The starting design is a 71-residue helical minibinder, modelled against an ester cyclase from Halobacteriales (the target sequence may be one domain of the protein). The structures and binding effects described here all come from a prediction model, so they are informed guesses rather than measurements.

Target sequence: MVTTTRENKDVVRHYIEDAWNEAALDLVEDLIAAEAPHHDPTLSDRPDGPAGRKQSIQVYHTACPDVHISIEEMVAEDDLVAVRWTGRGTHEGELMGIEPTGTEIEITGMSINRMNEGQIAETWEVYDTHGMLQQIGVLPKQPTG

Starting design: SHNKEILEKLAEKNPKRLVFIMELMLEYDEIDEIYTEEDIDRILEKMKGNPEAYEKFKKLVKKWREKKAAQ

Predicted starting complex, target first:
């Protein structure tokens, strides 16, 4: 029933590196529990479970075909795995209805994942969507001199 | 004006996405940097075709006006 913290970290790493980064949508079905909520501040109008995660992957891979999530830190305790990550990509496809700008994007984020029986059962996510929109020129930037 | 053009195009193509972006602008006090009241009224009209986004946008506009009145 209860997986080890090492096993939980391995699942989350596999999800990010192999399912998410490679857009391996088949693999999402293996790693995301049915009906698993994903609390994403940007893509909030999605079904729970693997279907919603696949939609999220497709959104960002369409917008940035070269998108890559780097895991900066990963810690686990009990049934929780927390990740600090950096996302990079080039805005070469439609993003949130916005036509490609050719701009390189780099944003940081963090997630907490609740694990159950070797699957991701729920995720809380925060990332710098405001900074992303500033980088592609949609929102104002502060002058830096 | 460039930001305004991009966001107004979004009101027609993906109104839910515009609402999200404008919620961020409200959080960062950026709406007044781009939009007048007349602009907001125009956007409201464009969004009537998507009832869920329209209702969320109306709530956002109410919050914006309240923040302005408190200043």

The binder lays three helices against a site made mostly of loops. From the first helix, N3 hydrogen-bonds to the backbone of the target's G137 and V138, while I6, L7 and L10 cover the target's G97, I98 and V138.

The second helix forms the middle of the interface. Its K16 makes a salt bridge with the target's D45, and its R17 hydrogen-bonds to the backbone of the target's T42. Further along, F20, I21, L24, M25 and Y28 meet a largely nonpolar surface formed by the target's P41, T42, M96, T129, H130, L133 and L139. From the third helix, E30 hydrogen-bonds to the target's H130 and joins I34 against the target's P140. All substitutions are in the binder, and each mutant is built on the best design so far and compared with it.

The first mutant combines L7G and L10I in the first helix. By the model's reckoning, it is a weaker binder than the starting design. L7 had rested against the target's V138 and L10 against its G97, but the mutant cannot be placed reliably enough to read new contacts. Glycine removes a nonpolar side chain and tends to loosen a helix, while isoleucine branches close to the backbone. Either could contribute, and neither is kept.

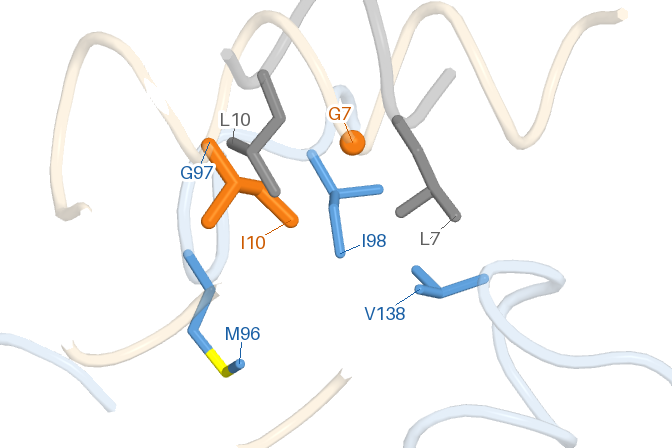
L7G and L10I near the target's M96, G97, I98 and V138, with old side chains in gray, new ones in orange and target residues in blue. The close-ups each come from a single predicted structure, whose polar contacts are dashed; the discussion ignores those that don't recur across predictions.

Next comes M25A, in the second helix, and its predicted effect on target engagement is an improvement. Methionine lay against the target's L139, whereas alanine only grazes it, so the contacts do not explain the gain. Perhaps a small, helix-friendly residue lets its neighbours settle better than a long, flexible one does. M25A is carried forward.

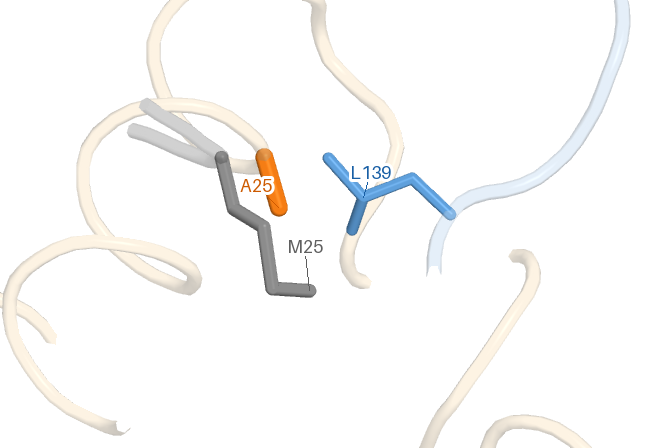
M25A beside the target's L139.

With R17N, also in the second helix, predicted binding improves. Arginine hydrogen-bonded to the backbone of the target's T42 and leaned on its M96. Asparagine keeps the M96 contact and moves the hydrogen bond to that residue's backbone. Loops often leave backbone groups available, and a short amide may pair with one at less cost in flexibility than arginine. R17N joins M25A in the best design so far.

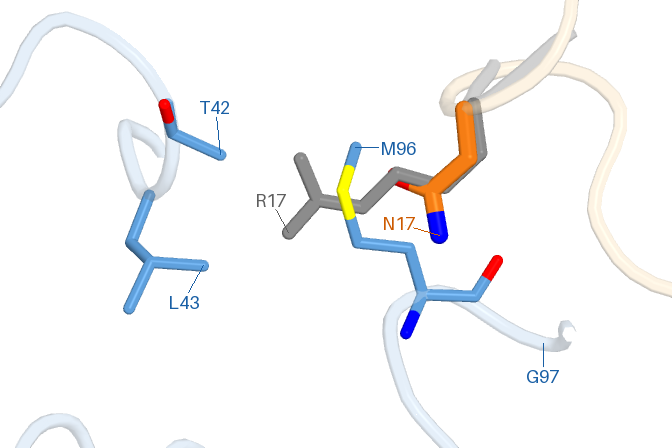
R17N among the target's T42, L43, M96 and G97.

The next mutant makes L10I on its own. Put simply, the binder is expected to hold the target less tightly. Leucine at this stage touches the target's G97 and I98, but isoleucine reaches only I98, and the binder's I21 loses the target's M96. The two side chains have the same size, which suggests that shape matters against this loop. L10 stays.

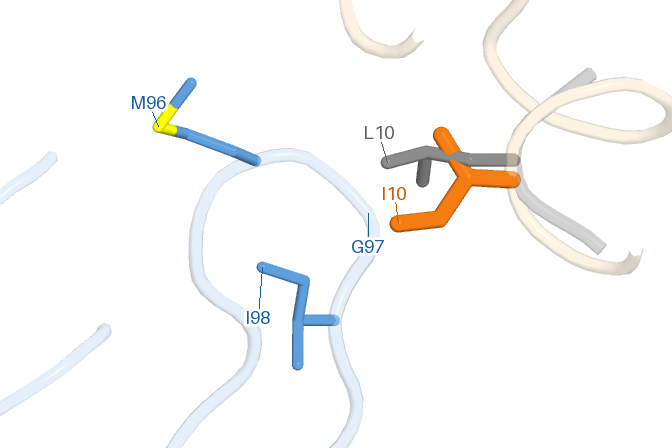
L10I next to the target's M96, G97 and I98.

The model suggests that E30L, in the third helix, leaves affinity lower than before. Glutamate hydrogen-bonded to the target's H130 and Q142 and lay against H130 and P140. Leucine touches P140 and Q142, but gives up those bonds and all contact with H130. The binder's Y28 gains a backbone hydrogen bond with Q142, while its F20 loses the target's P41. A nonpolar side chain seems a poor trade for the hold on the histidine, and E30 is retained.

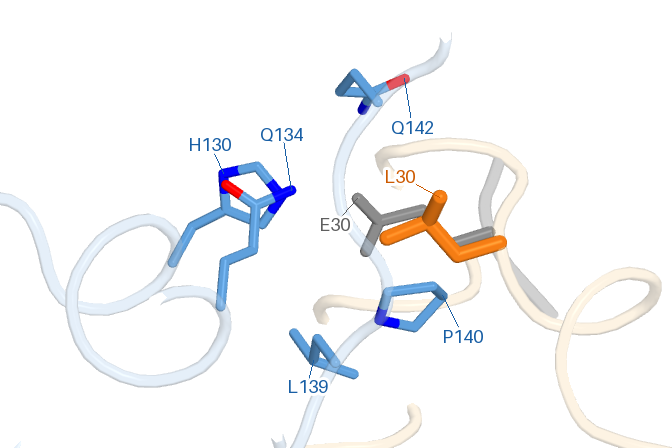
E30L with the target's H130, Q134, L139, P140 and Q142.

As the model sees it, the L10Y mutant is a much weaker binder than the best design so far. Tyrosine keeps leucine's contacts with the target's G97 and I98 and even adds hydrogen bonds to their backbone. Elsewhere, however, the binder's I6 loses the target's I98 and its I21 loses M96. The large ring may displace its neighbours, a reminder to look beyond the substituted residue before valuing a new hydrogen bond. Leucine is kept.

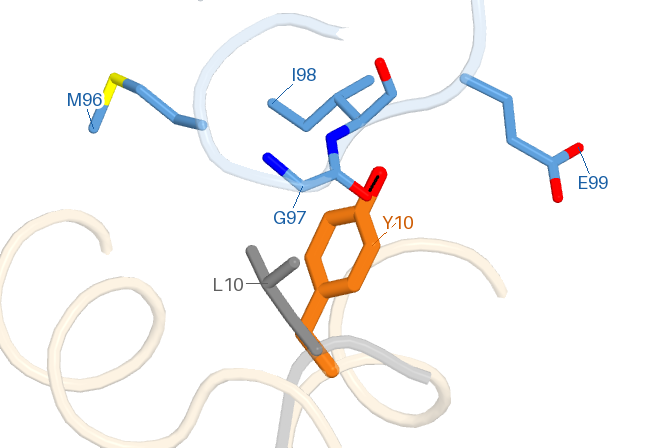
L10Y along the target's M96, G97, I98 and E99.

For L24G, in the second helix, the computed effect on target engagement is a large reduction. Leucine sat against the target's T129 and H130, and with glycine the model finds no dependable placement for the binder. The substitution probably both leaves a gap in the interface and weakens the helix that carries much of it. L24 remains.

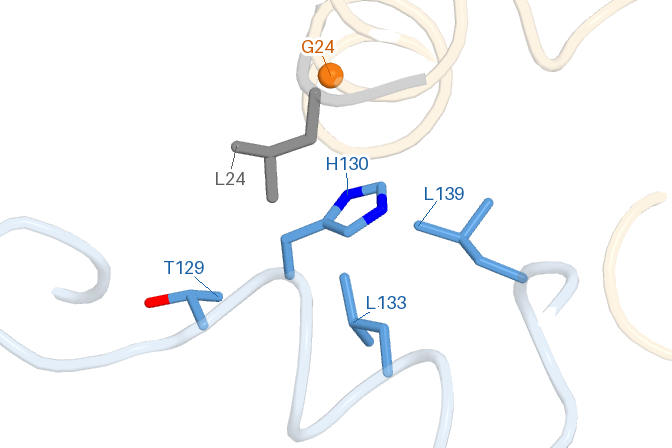
L24G near the target's T129, H130, L133 and L139.

As for F20I, predicted binding is essentially unaffected. The phenylalanine ring spanned the target's P41, T42, M96 and T129, while isoleucine touches only M96. A nonpolar side chain against M96 may be enough here, although the contacts do not say why losing the rest costs so little. With no clear gain, F20 is kept.

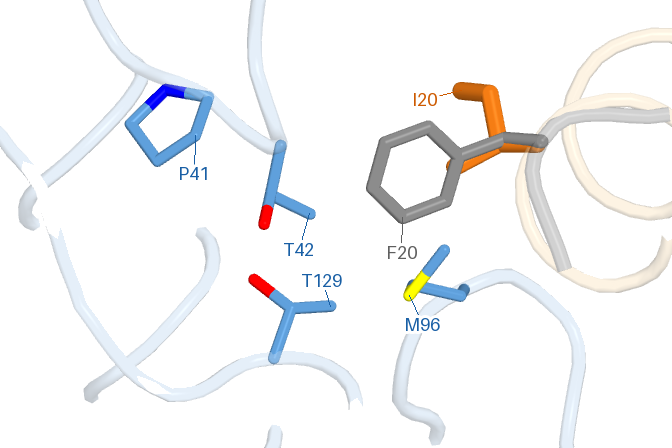
F20I among the target's P41, T42, M96 and T129.

In plain terms, Y35F is predicted to make the binder stick more tightly. Position 35 lies in a binder loop, and neither residue makes lasting contact with the target, so the interface offers no explanation. Removing the hydroxyl might help the binder's own packing, but that is conjecture. Y35F is carried forward with M25A and R17N.

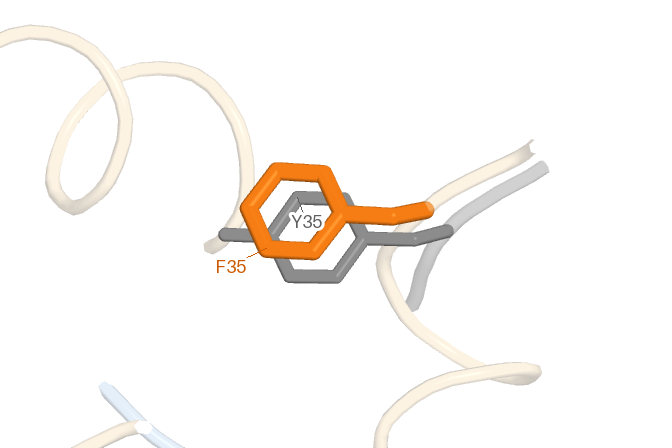
Y35F, with no target residue close enough to be drawn.

According to the model, E30D lowers affinity for the target. Aspartate preserves the charge, the hydrogen bond to the target's H130 and the contact with P140, but the shorter side chain no longer lies against H130. Leucine lost that packing too, which suggests that glutamate's reach matters as well as its carboxylate. E30 stays.

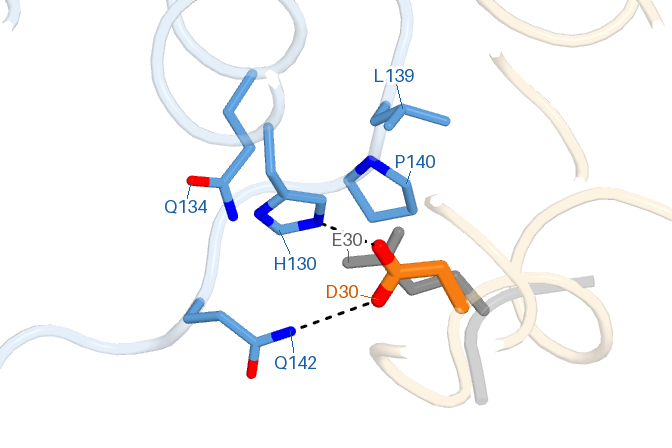
E30D with the target's H130, Q134, L139, P140 and Q142.

The L10E mutant is, by the model's estimate, a weaker binder than the best design so far. Leucine here touches the target's G97, and glutamate touches both G97 and I98. However, the binder's K13 loses G97 and its I21 loses M96. A branched, an aromatic and a charged replacement have each disturbed nearby contacts, so leucine plausibly lets this loop sit best against the binder. It is retained.

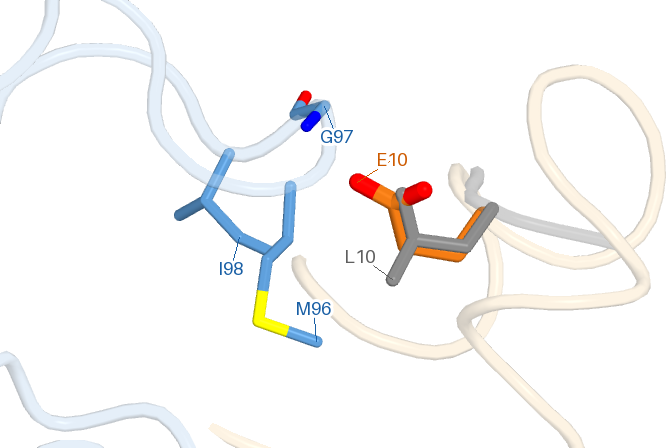
L10E next to the target's M96, G97 and I98.

The predicted effect of N17V is to reduce engagement with the target. Valine still touches the target's M96, but it cannot make asparagine's hydrogen bond to the backbone there. The binder also loses the salt bridge from its K16 to the target's D45 and the contact from its I21 to M96. Since both arginine and valine fare worse, the position appears to suit a side chain that is compact and able to hydrogen-bond. N17 is kept.

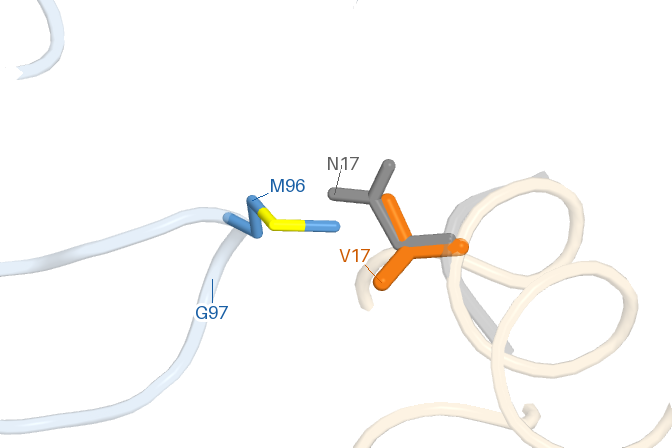
N17V beside the target's M96 and G97.

With Y28L, in the second helix, modelled binding suffers badly. Leucine touches the target's H130 just as tyrosine did, but the wider interface shifts. The binder's K16, F20 and L24 lose the target's D45, P41 and T129 respectively, and a new salt bridge from its K9 to the target's E99 does not compensate. A flat ring against the histidine may help set the position of the whole helix. This substitution is dropped.

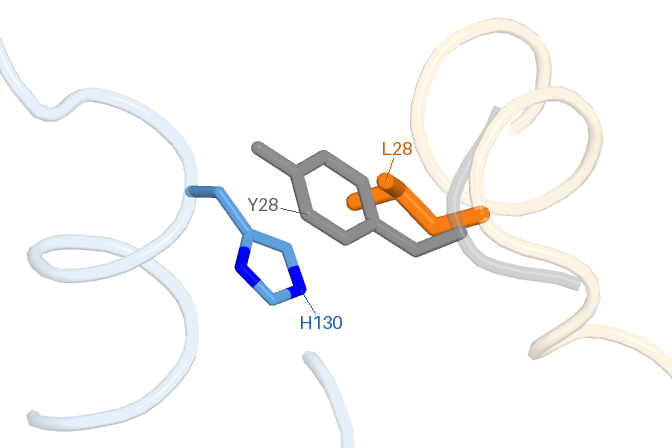
Y28L against the target's H130.

Simply put, I21V is expected to leave the binder holding on about as well as before. Isoleucine reached the target's M96, L133, V138 and L139, whereas the smaller valine keeps L133 and L139. The binder's K13 also loses a hydrogen bond to the backbone of the target's G97. Covering the leucines may be this position's main job, and the lost M96 contact is unlikely to explain the earlier setbacks by itself. I21 is retained.

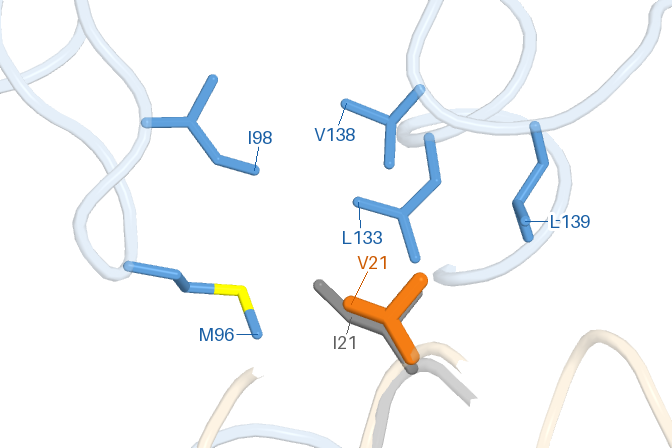
I21V among the target's M96, I98, L133, V138 and L139.

The model indicates that E33I, in the third helix, leaves affinity lower than before. Both side chains rest against the target's P140, so the contacts do not account for the difference. Glutamate may simply be better suited to a helix at the edge of the interface, where water is near. E33 stays.

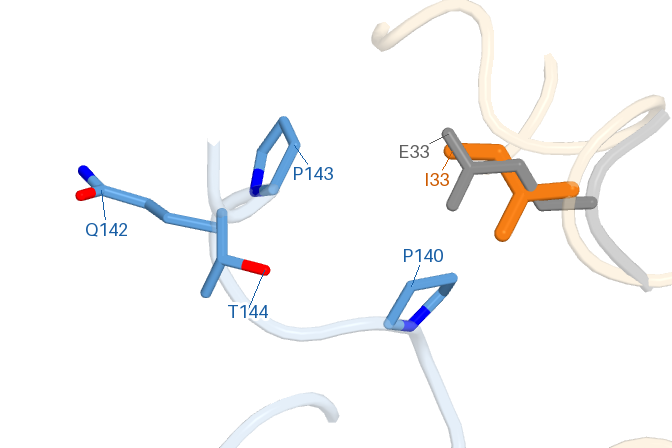
E33I near the target's P140, Q142, P143 and T144.

The next mutant pairs N17Q with E30F, and the model rates it a far weaker binder than the best design so far. The original residues hydrogen-bonded to the target's M96 backbone and H130 respectively, but the mutant's placement is too uncertain to show what replaces those bonds. Glutamine lengthens the amide, and phenylalanine removes the carboxylate. Their effects cannot be separated, and neither is kept.

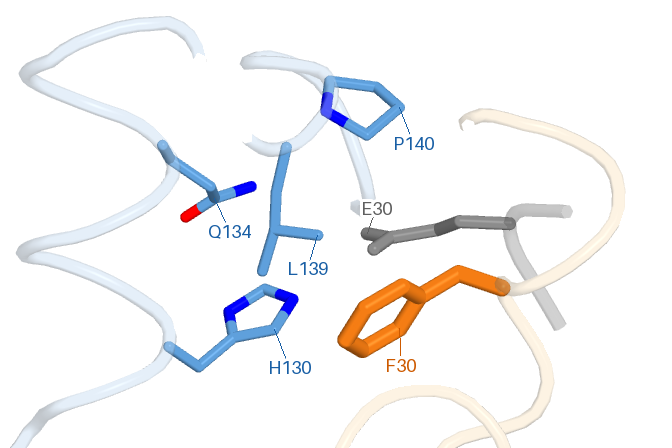
E30F with the target's H130, Q134, L139 and P140.

For N3F together with Y28I, the computed effect on target engagement is a steep decline. N3 had hydrogen-bonded to the backbone of the target's G137 and V138, and Y28 had rested on its H130. The model now settles on no trustworthy arrangement. A phenylalanine side chain cannot make those bonds, and isoleucine lacks a ring, as leucine did at position 28. Either or both could be responsible, and both are discarded.

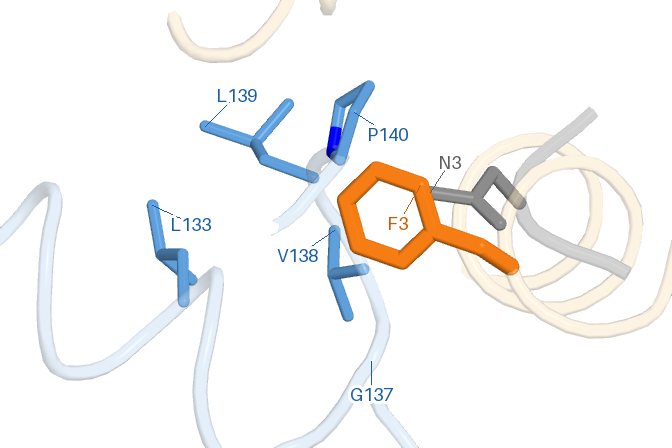
N3F, with the mutant laid onto the earlier design's pose, near the target's L133, G137, V138, L139 and P140.

When I6V is combined with Y28H, predicted binding improves. In the first helix, valine keeps isoleucine's contact with the target's I98 but lets go of V138. In the second, histidine takes tyrosine's place against the target's H130, consistent with a preference for a flat ring there. No new contact explains the gain, and neither substitution can be credited alone. Both are carried forward.

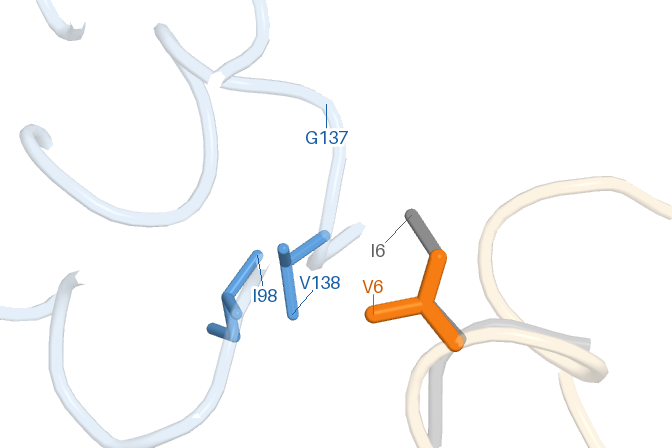
I6V beside the target's I98, G137 and V138.

The best design overall therefore carries I6V, R17N, M25A, Y28H and Y35F. It is predicted to bind far better than the starting design, and the model is confident in its interface.

Final design: SHNKEVLEKLAEKNPKNLVFIMELALEHDEIDEIFTEEDIDRILEKMKGNPEAYEKFKKLVKKWREKKAAQ

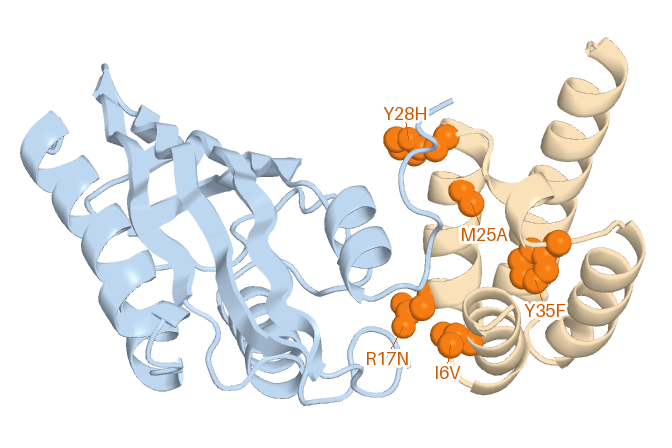
The whole final complex, with the target in pale blue, the binder in pale orange and the side chains that differ from the start as orange spheres.

Against this target, the predictions favor a nonpolar middle with well-fitted polar contacts around it. On the binder's second helix, that means hydrophobic residues at 20 and 21 over the target's M96, L133 and L139, with some freedom in size, and leucine at 24 against the target's T129. Position 25 does better with alanine than methionine. Position 17 favors asparagine bonded to the target's M96 backbone, and position 28 a ring, tyrosine or histidine, against the target's H130.

On the first helix, the favored design has leucine at 10 against the target's G97, with N3, V6 and L7 covering the target's I98 and V138. The binder's K13 and K16 form salt bridges with the target's E94 and D45, although neither lysine is tested by substitution. On the third helix, the predictions favor glutamate at 30, long enough to lie against the target's H130 while bonding to it, with E33 and I34 beside the target's P140. Away from the interface, they prefer phenylalanine to tyrosine at 35.

They argue against glycine in the contacting helices, most clearly at 24, against extra bulk, charge or branching near the backbone at 10, and against shortening E30. Aliphatic replacements at 17, 28, 30 and 33 also fare poorly in the model, so making this interface more hydrophobic is no sure route to better predicted binding.